Refining a minibinder against a PemK/MazF family toxin

The target is a PemK/MazF family toxin from a type II toxin-antitoxin system of Chloroflexota. Its binding site combines a largely nonpolar stretch of loop with a cluster of positively charged side chains on nearby strands and loops.

Target sequence: MVSLVARHSGAERLTMVGDIVILPFPYADSADAKPRPTVLLADVGNGRYADWIVCPVTTSKIPHLRAIPISPADLLAGSLDPDSKVRPDRLATLAESRFGNTVARLTDAKLAEILAAVRSQF

Starting binder, a helical protein of 76 residues: MSREEAQRKIDEVKDYLERAAAAIETDPEEFREYLLKAARVMDENGLRFTDVDDDLSEEEADDYEAYIQELIAEAQ

All structures here are models, and every effect on binding is computed rather than measured. Each variant is built on the best design so far, called the incumbent, and compared with it. Substitutions always refer to the binder.

We begin with A20K in the first helix, where Ala20 only grazes the target's Pro63. The variant has far lower predicted affinity than the starting design, which remains the incumbent. No reliable bound arrangement emerges, perhaps because a long, charged lysine fits poorly beside a nonpolar loop.

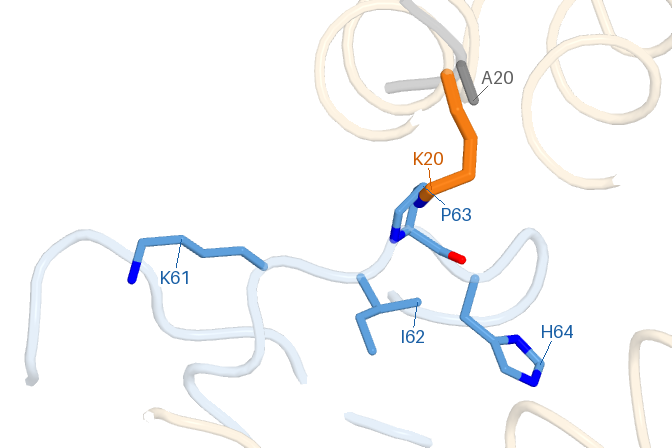
A20K overlaid on the earlier pose near target Lys61 to His64, with the old side chain gray, the new one orange and target residues blue. Only one of the repeated predictions is pictured each time, with dashes for its possible hydrogen bonds; the text follows the consensus of the predictions, so the two can differ.

E59G/L71I alters the third helix, where Glu59 lies against the target's Tyr27 and Ala28, and Leu71 makes no lasting target contact. With both in place, the binder is predicted to outperform the incumbent, and they are carried forward. Gly59 just brushes target Tyr27 and Ser30, Ile71 stays off the interface, and binder Asp53 loses its hydrogen bond to the target's Lys61 backbone. These contacts do not explain the gain, and neither substitution can be credited alone.

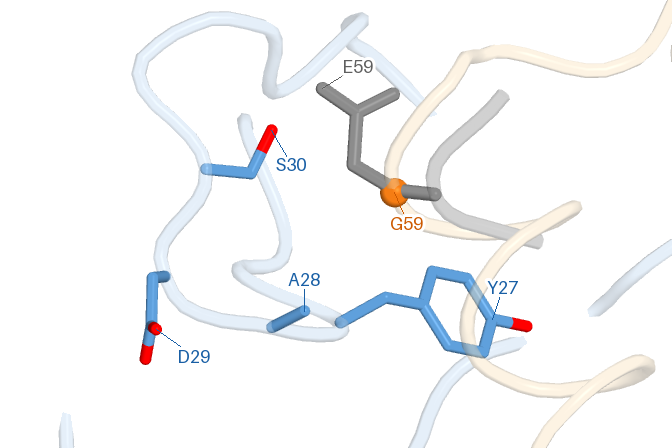
E59G beside target Tyr27, Ala28, Asp29 and Ser30.

D55H changes a loop aspartate that makes only glancing contact with target Lys34. Once it is made, the predicted interaction is about as strong as before, and the incumbent stays. His55 has no persistent target contact, suggesting that this position contributes little in the current design.

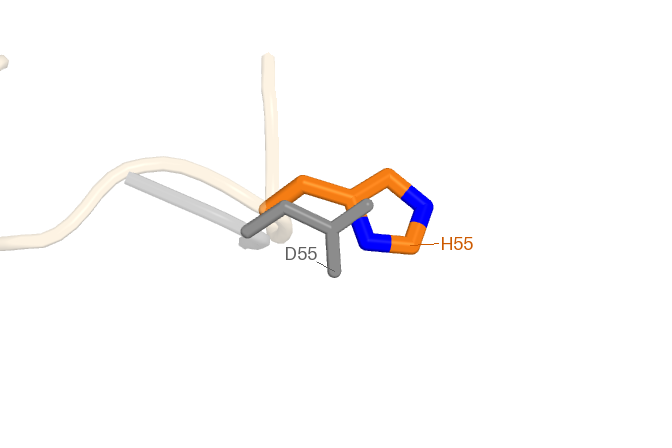
D55H, with no target residue near enough to be drawn.

E60P replaces a third-helix glutamate that rests on target Tyr27, forms a salt bridge with Arg36 and hydrogen-bonds to Thr58. Predicted affinity is far lower than the incumbent's, so the variant is dropped. The model finds no convincing placement. Losing the acidic group is a likely cause, and proline may also distort the helix.

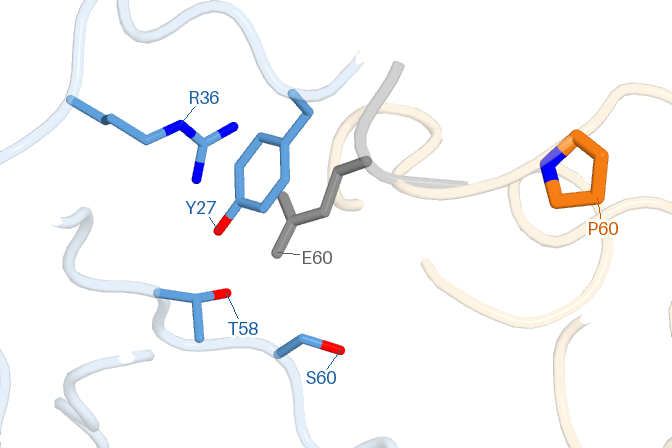
E60P overlaid on the earlier pose near target Tyr27, Arg36, Thr58 and Ser60.

D63E lengthens a third-helix aspartate that contacts target Tyr27 and forms salt bridges with Arg87 and Arg90. With it in place, the binder is predicted to underperform the incumbent, which is retained. Glu63 keeps Tyr27 and Arg90 but loses the Arg87 bridge. Binder Glu70 also loses its bridge to target Arg66, although Asp53 regains its Lys61 bond. The charge is unchanged, so the extra methylene probably places it less well.

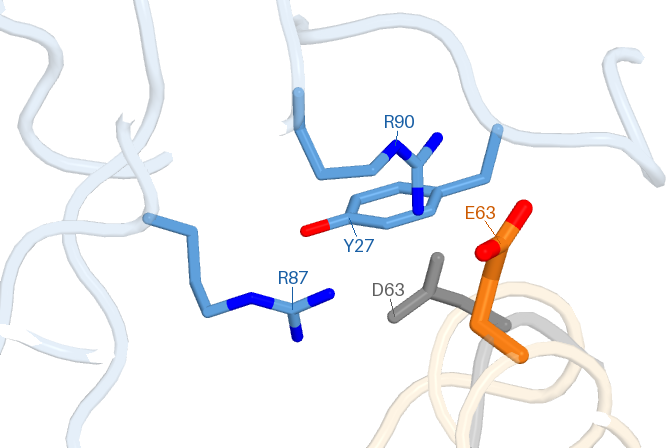
D63E among target Tyr27, Arg87 and Arg90.

A21F/E60R changes first-helix Ala21, which sits against target Pro63, along with Glu60, the partner of target Tyr27, Arg36 and Thr58. Once both are made, the predicted interaction is severely undermined, and the pair is discarded. There is no dependable model of the complex. Crowding at the proline and repulsion from the arginine are both plausible, but this variant cannot separate them.

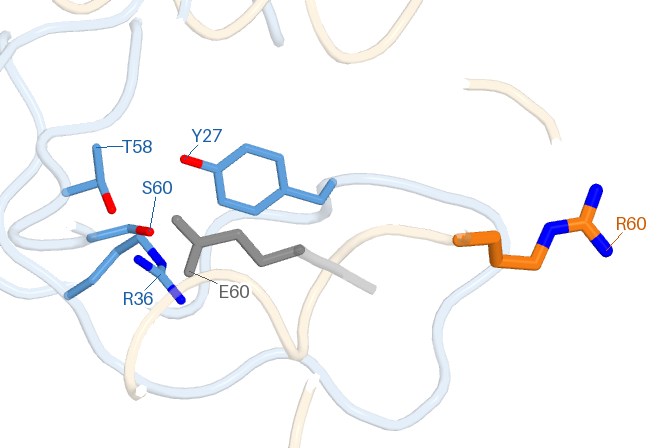
E60R overlaid on the earlier pose near target Tyr27, Arg36, Thr58 and Ser60.

In L17Y/Y67E, first-helix Leu17 starts out touching target Pro63, while third-helix Tyr67 leans on target His64 and hydrogen-bonds to the Leu65 backbone. The variant has far lower predicted affinity, and the incumbent stands. Tyr17 reaches both Ile62 and Pro63, but Glu67 gives up the tyrosine's contacts and pairs with target Arg87 and Arg90, close to the like-charged Asp89. Binder Ala21 and Ile24 also lose contacts with the target loop. The new salt bridges apparently cannot make up for the lost packing, though either substitution could be responsible.

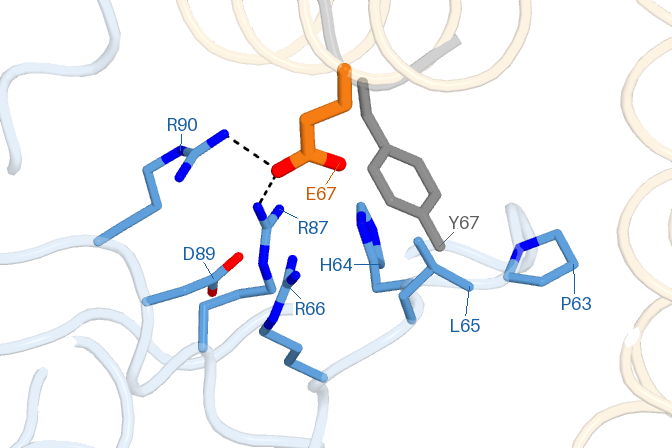
Y67E with target Pro63 to Arg66, Arg87, Asp89 and Arg90.

A21L/F31M changes Ala21, against target Pro63, and second-helix Phe31, which covers Pro63 and Leu65. With these in place, the binder is expected to underperform the incumbent, so neither is kept. Leu21 touches target Lys61 as well as Pro63, while Met31 holds only Leu65. The cost may come from added bulk at 21, the missing ring at 31, or both.

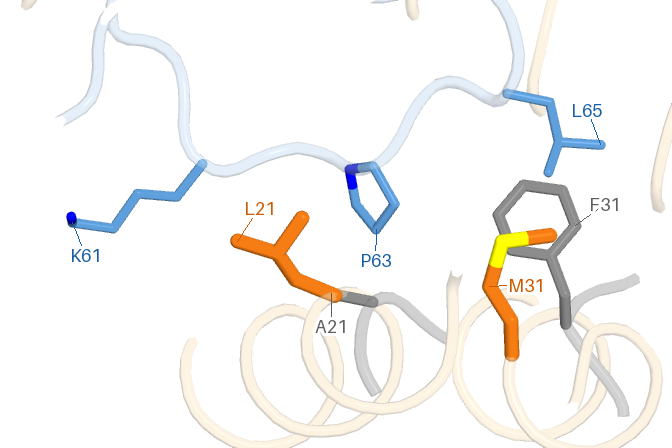
A21L and F31M near target Lys61, Pro63 and Leu65.

F31L/F49L exchanges two aromatic residues: Phe31, on target Pro63 and Leu65, and the loop residue Phe49, on target Ile62. Once they are replaced, the modeled interaction is weakened, and the incumbent is unchanged. Leu49 still meets Ile62, but Leu31 loses Pro63, as methionine did. Aromatic rings pack well against proline, which may favor Phe31, although neither variant changes it alone.

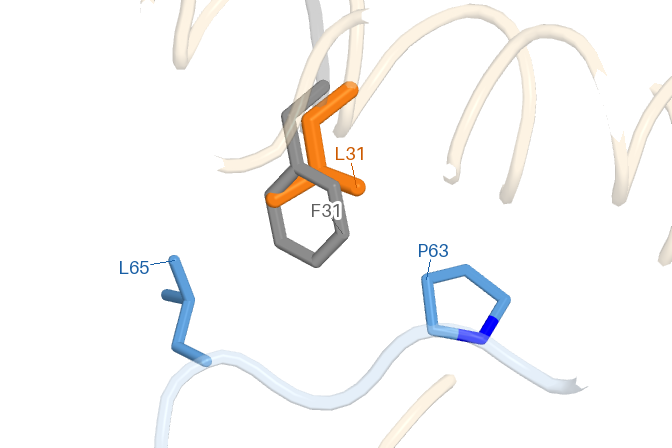
F31L beside target Pro63 and Leu65.

L56I/D63E involves loop residue Leu56, which skims target Lys34, Ser60 and Ile62, and Asp63, the partner of target Tyr27, Arg87 and Arg90. Predicted affinity is lower than the incumbent's, and the variant is set aside. Ile56 settles against Ser60. Glu63 keeps both arginine bridges this time, but leaves Tyr27 and approaches the negative Asp89. This again suggests that glutamate fits less well, and leaves the isoleucine's own effect unclear.

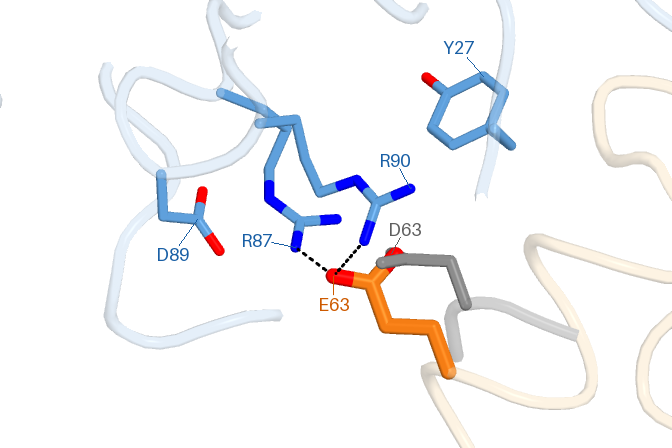
D63E with target Tyr27, Arg87, Asp89 and Arg90.

S57T adds a methyl group to a loop serine that touches target Lys34. With it in place, the binder is predicted to outperform the incumbent and takes its place. Thr57 contacts target Asp32 as well as Lys34. Nearby, binder Asp55 now forms salt bridges with target Lys34 and Arg36, plus a backbone hydrogen bond to Arg36. The branched threonine may steady the loop so that this aspartate can engage.

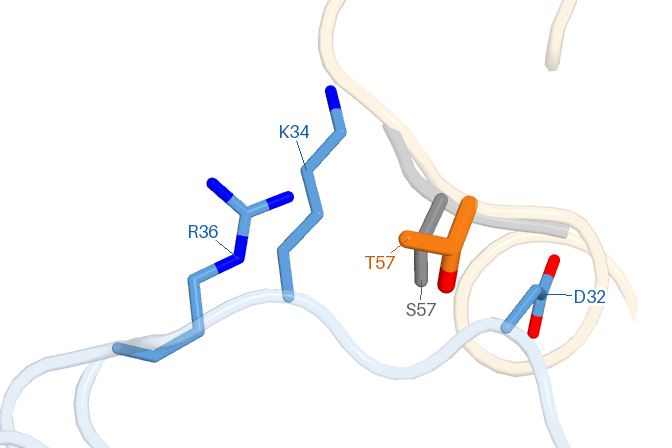
S57T near target Asp32, Lys34 and Arg36.

L17F puts a ring where Leu17 meets target Pro63. Once it is made, the predicted interaction is strengthened, and the variant becomes the incumbent. Phe17 spans Ile62 and Pro63, although binder Ala21 eases away from Pro63 and Ile24 loses target His64. Broader nonpolar coverage is the likely benefit. Tyrosine reached the same residues earlier, so its hydroxyl or the accompanying Y67E may have outweighed that advantage.

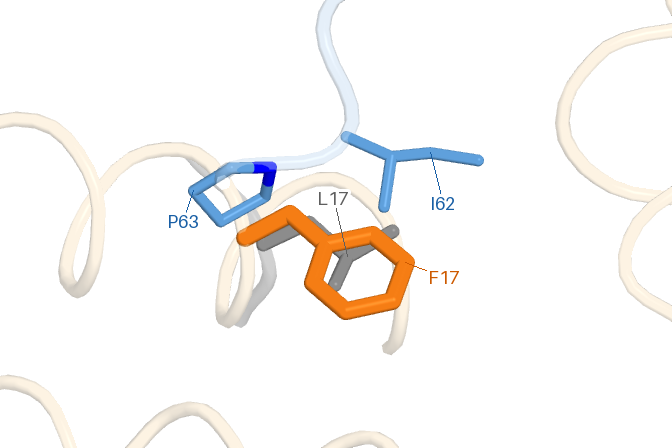
L17F beside target Ile62 and Pro63.

Y67E now comes alone, replacing the tyrosine that lies along target His64 and Arg66 and bonds to the Leu65 backbone. Its predicted affinity is far lower than the incumbent's, and Tyr67 stays. Glu67 still touches His64, but loses the other contacts and sits near target Asp89, while binder Glu70 loses its Arg66 bridge. In both Glu67 variants, the likely trouble is trading a hydrogen-bonding ring for an acid beside another acid.

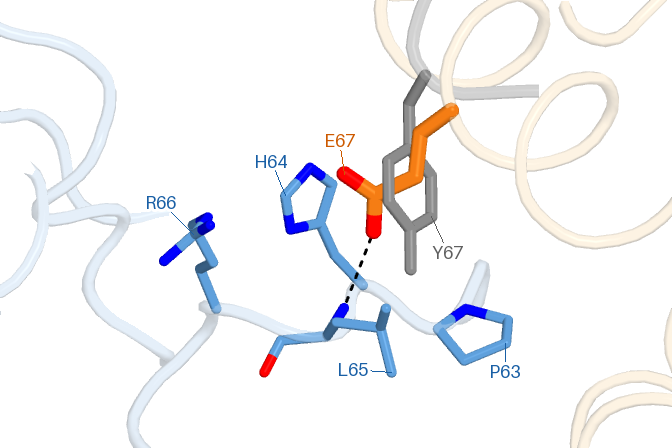
Y67E with target Pro63, His64, Leu65 and Arg66.

E60R by itself reverses the charge of Glu60, which rests on target Tyr27 and pairs with Arg36. With it in place, the binder is predicted to fall far short of the incumbent, which is kept. No credible binding mode appears. As with proline, the salt bridge is no longer possible, and arginine probably adds repulsion from this basic surface.

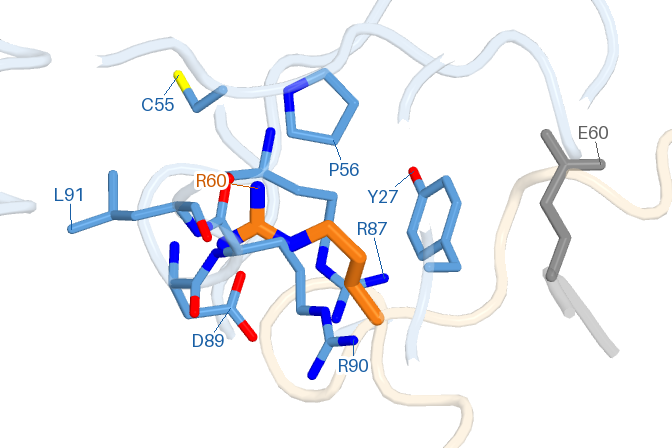
E60R overlaid on the earlier pose near target Tyr27, Arg87, Asp89 and Arg90.

A21F alone enlarges Ala21, now only lightly touching target Pro63. Once it is made, the predicted interaction is badly undermined, and the incumbent remains. The complex cannot be modeled with confidence. There is probably too little room for a ring here, so a light contact need not mean free space. Either half of A21F/E60R thus appears sufficient to explain that earlier loss.

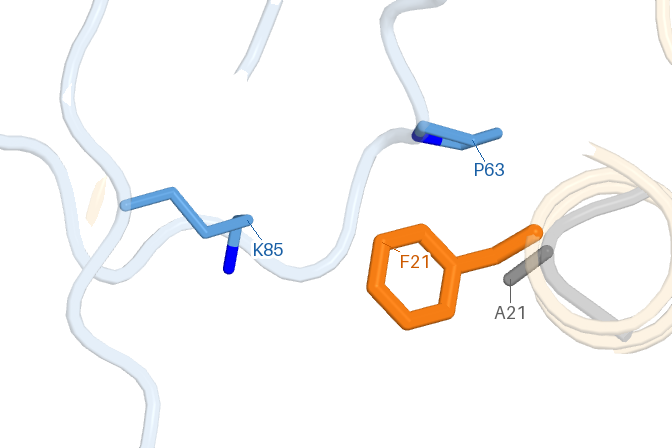
A21F overlaid on the earlier pose near target Pro63 and Lys85.

Y64L replaces a third-helix tyrosine nestled against target Ser60, Ile62 and His64. The variant has far lower predicted affinity than the incumbent and is not adopted. Leu64 reaches only Ile62, and binder Asp55 loses its bridge to target Arg36, though Ala21 returns to Pro63. Leucine seems too short to cover the surface that the ring spans.

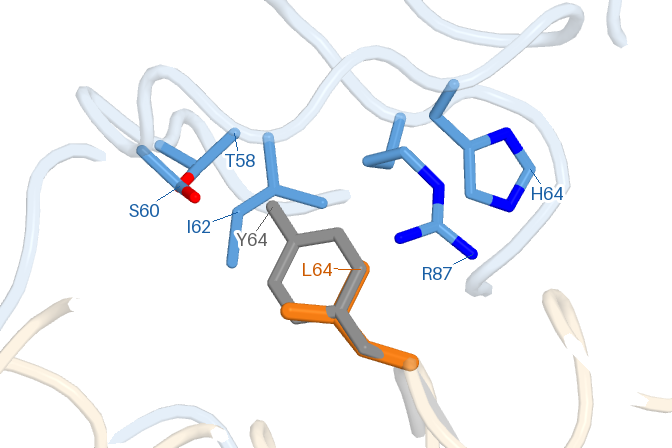
Y64L among target Thr58, Ser60, Ile62, His64 and Arg87.

L56Q introduces a polar side chain where Leu56 loosely borders target Arg36, Ser60 and Ile62. With it in place, the binder is expected to underperform the incumbent by a wide margin, so leucine stays. Gln56 hydrogen-bonds to target Ser60, and binder Glu60 to target Thr58, but binder Asp55 loses its bonds to Lys34 and Arg36. Leucine may matter chiefly for holding the binder's loop in shape.

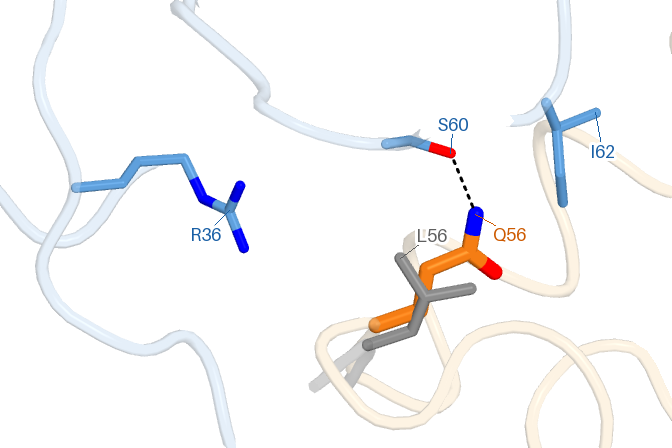
L56Q near target Arg36, Ser60 and Ile62.

The best design overall carries L17F/S57T/E59G/L71I. It has a confidently modeled interface and is predicted to bind far better than the starting design.

Final sequence: MSREEAQRKIDEVKDYFERAAAAIETDPEEFREYLLKAARVMDENGLRFTDVDDDLTEGEADDYEAYIQEIIAEAQ

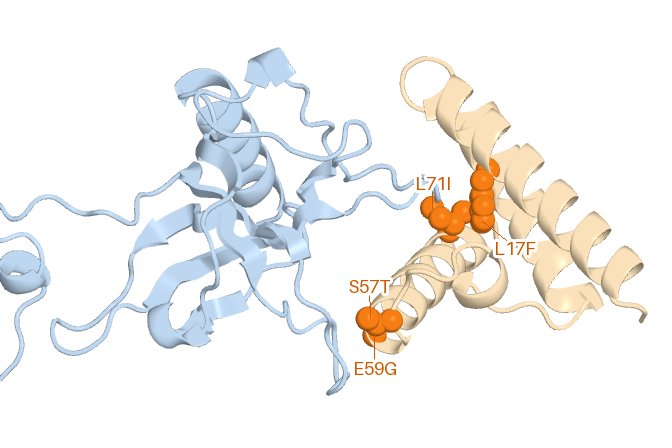
The final complex, with the target pale blue, the binder pale orange and side chains that differ from the start as orange spheres.

For this target, the predictions favor aromatic coverage of the loop from Ile62 to Arg66. Binder Phe17 covers Ile62 and Pro63, Tyr64 spans Ser60, Ile62 and His64, and Tyr67 joins packing to a hydrogen bond with the Leu65 backbone. Phe31 and Phe49 complete this surface, with less direct evidence that they must be aromatic.

On the basic patch, the predictions favor well-placed acids: binder Glu60 for target Arg36, the shorter Asp63 for Arg87 and Arg90, and Asp55 for Lys34 and Arg36, apparently supported by Leu56 and Thr57. Asp53 and Glu70 add links to target Ser60 and Arg66, though neither is tested. The predictions also favor keeping alanine at binder positions 20 and 21, and avoiding proline or positive charge at 60, glutamine at 56, leucine at 64, and acids that stray toward the target's Asp89.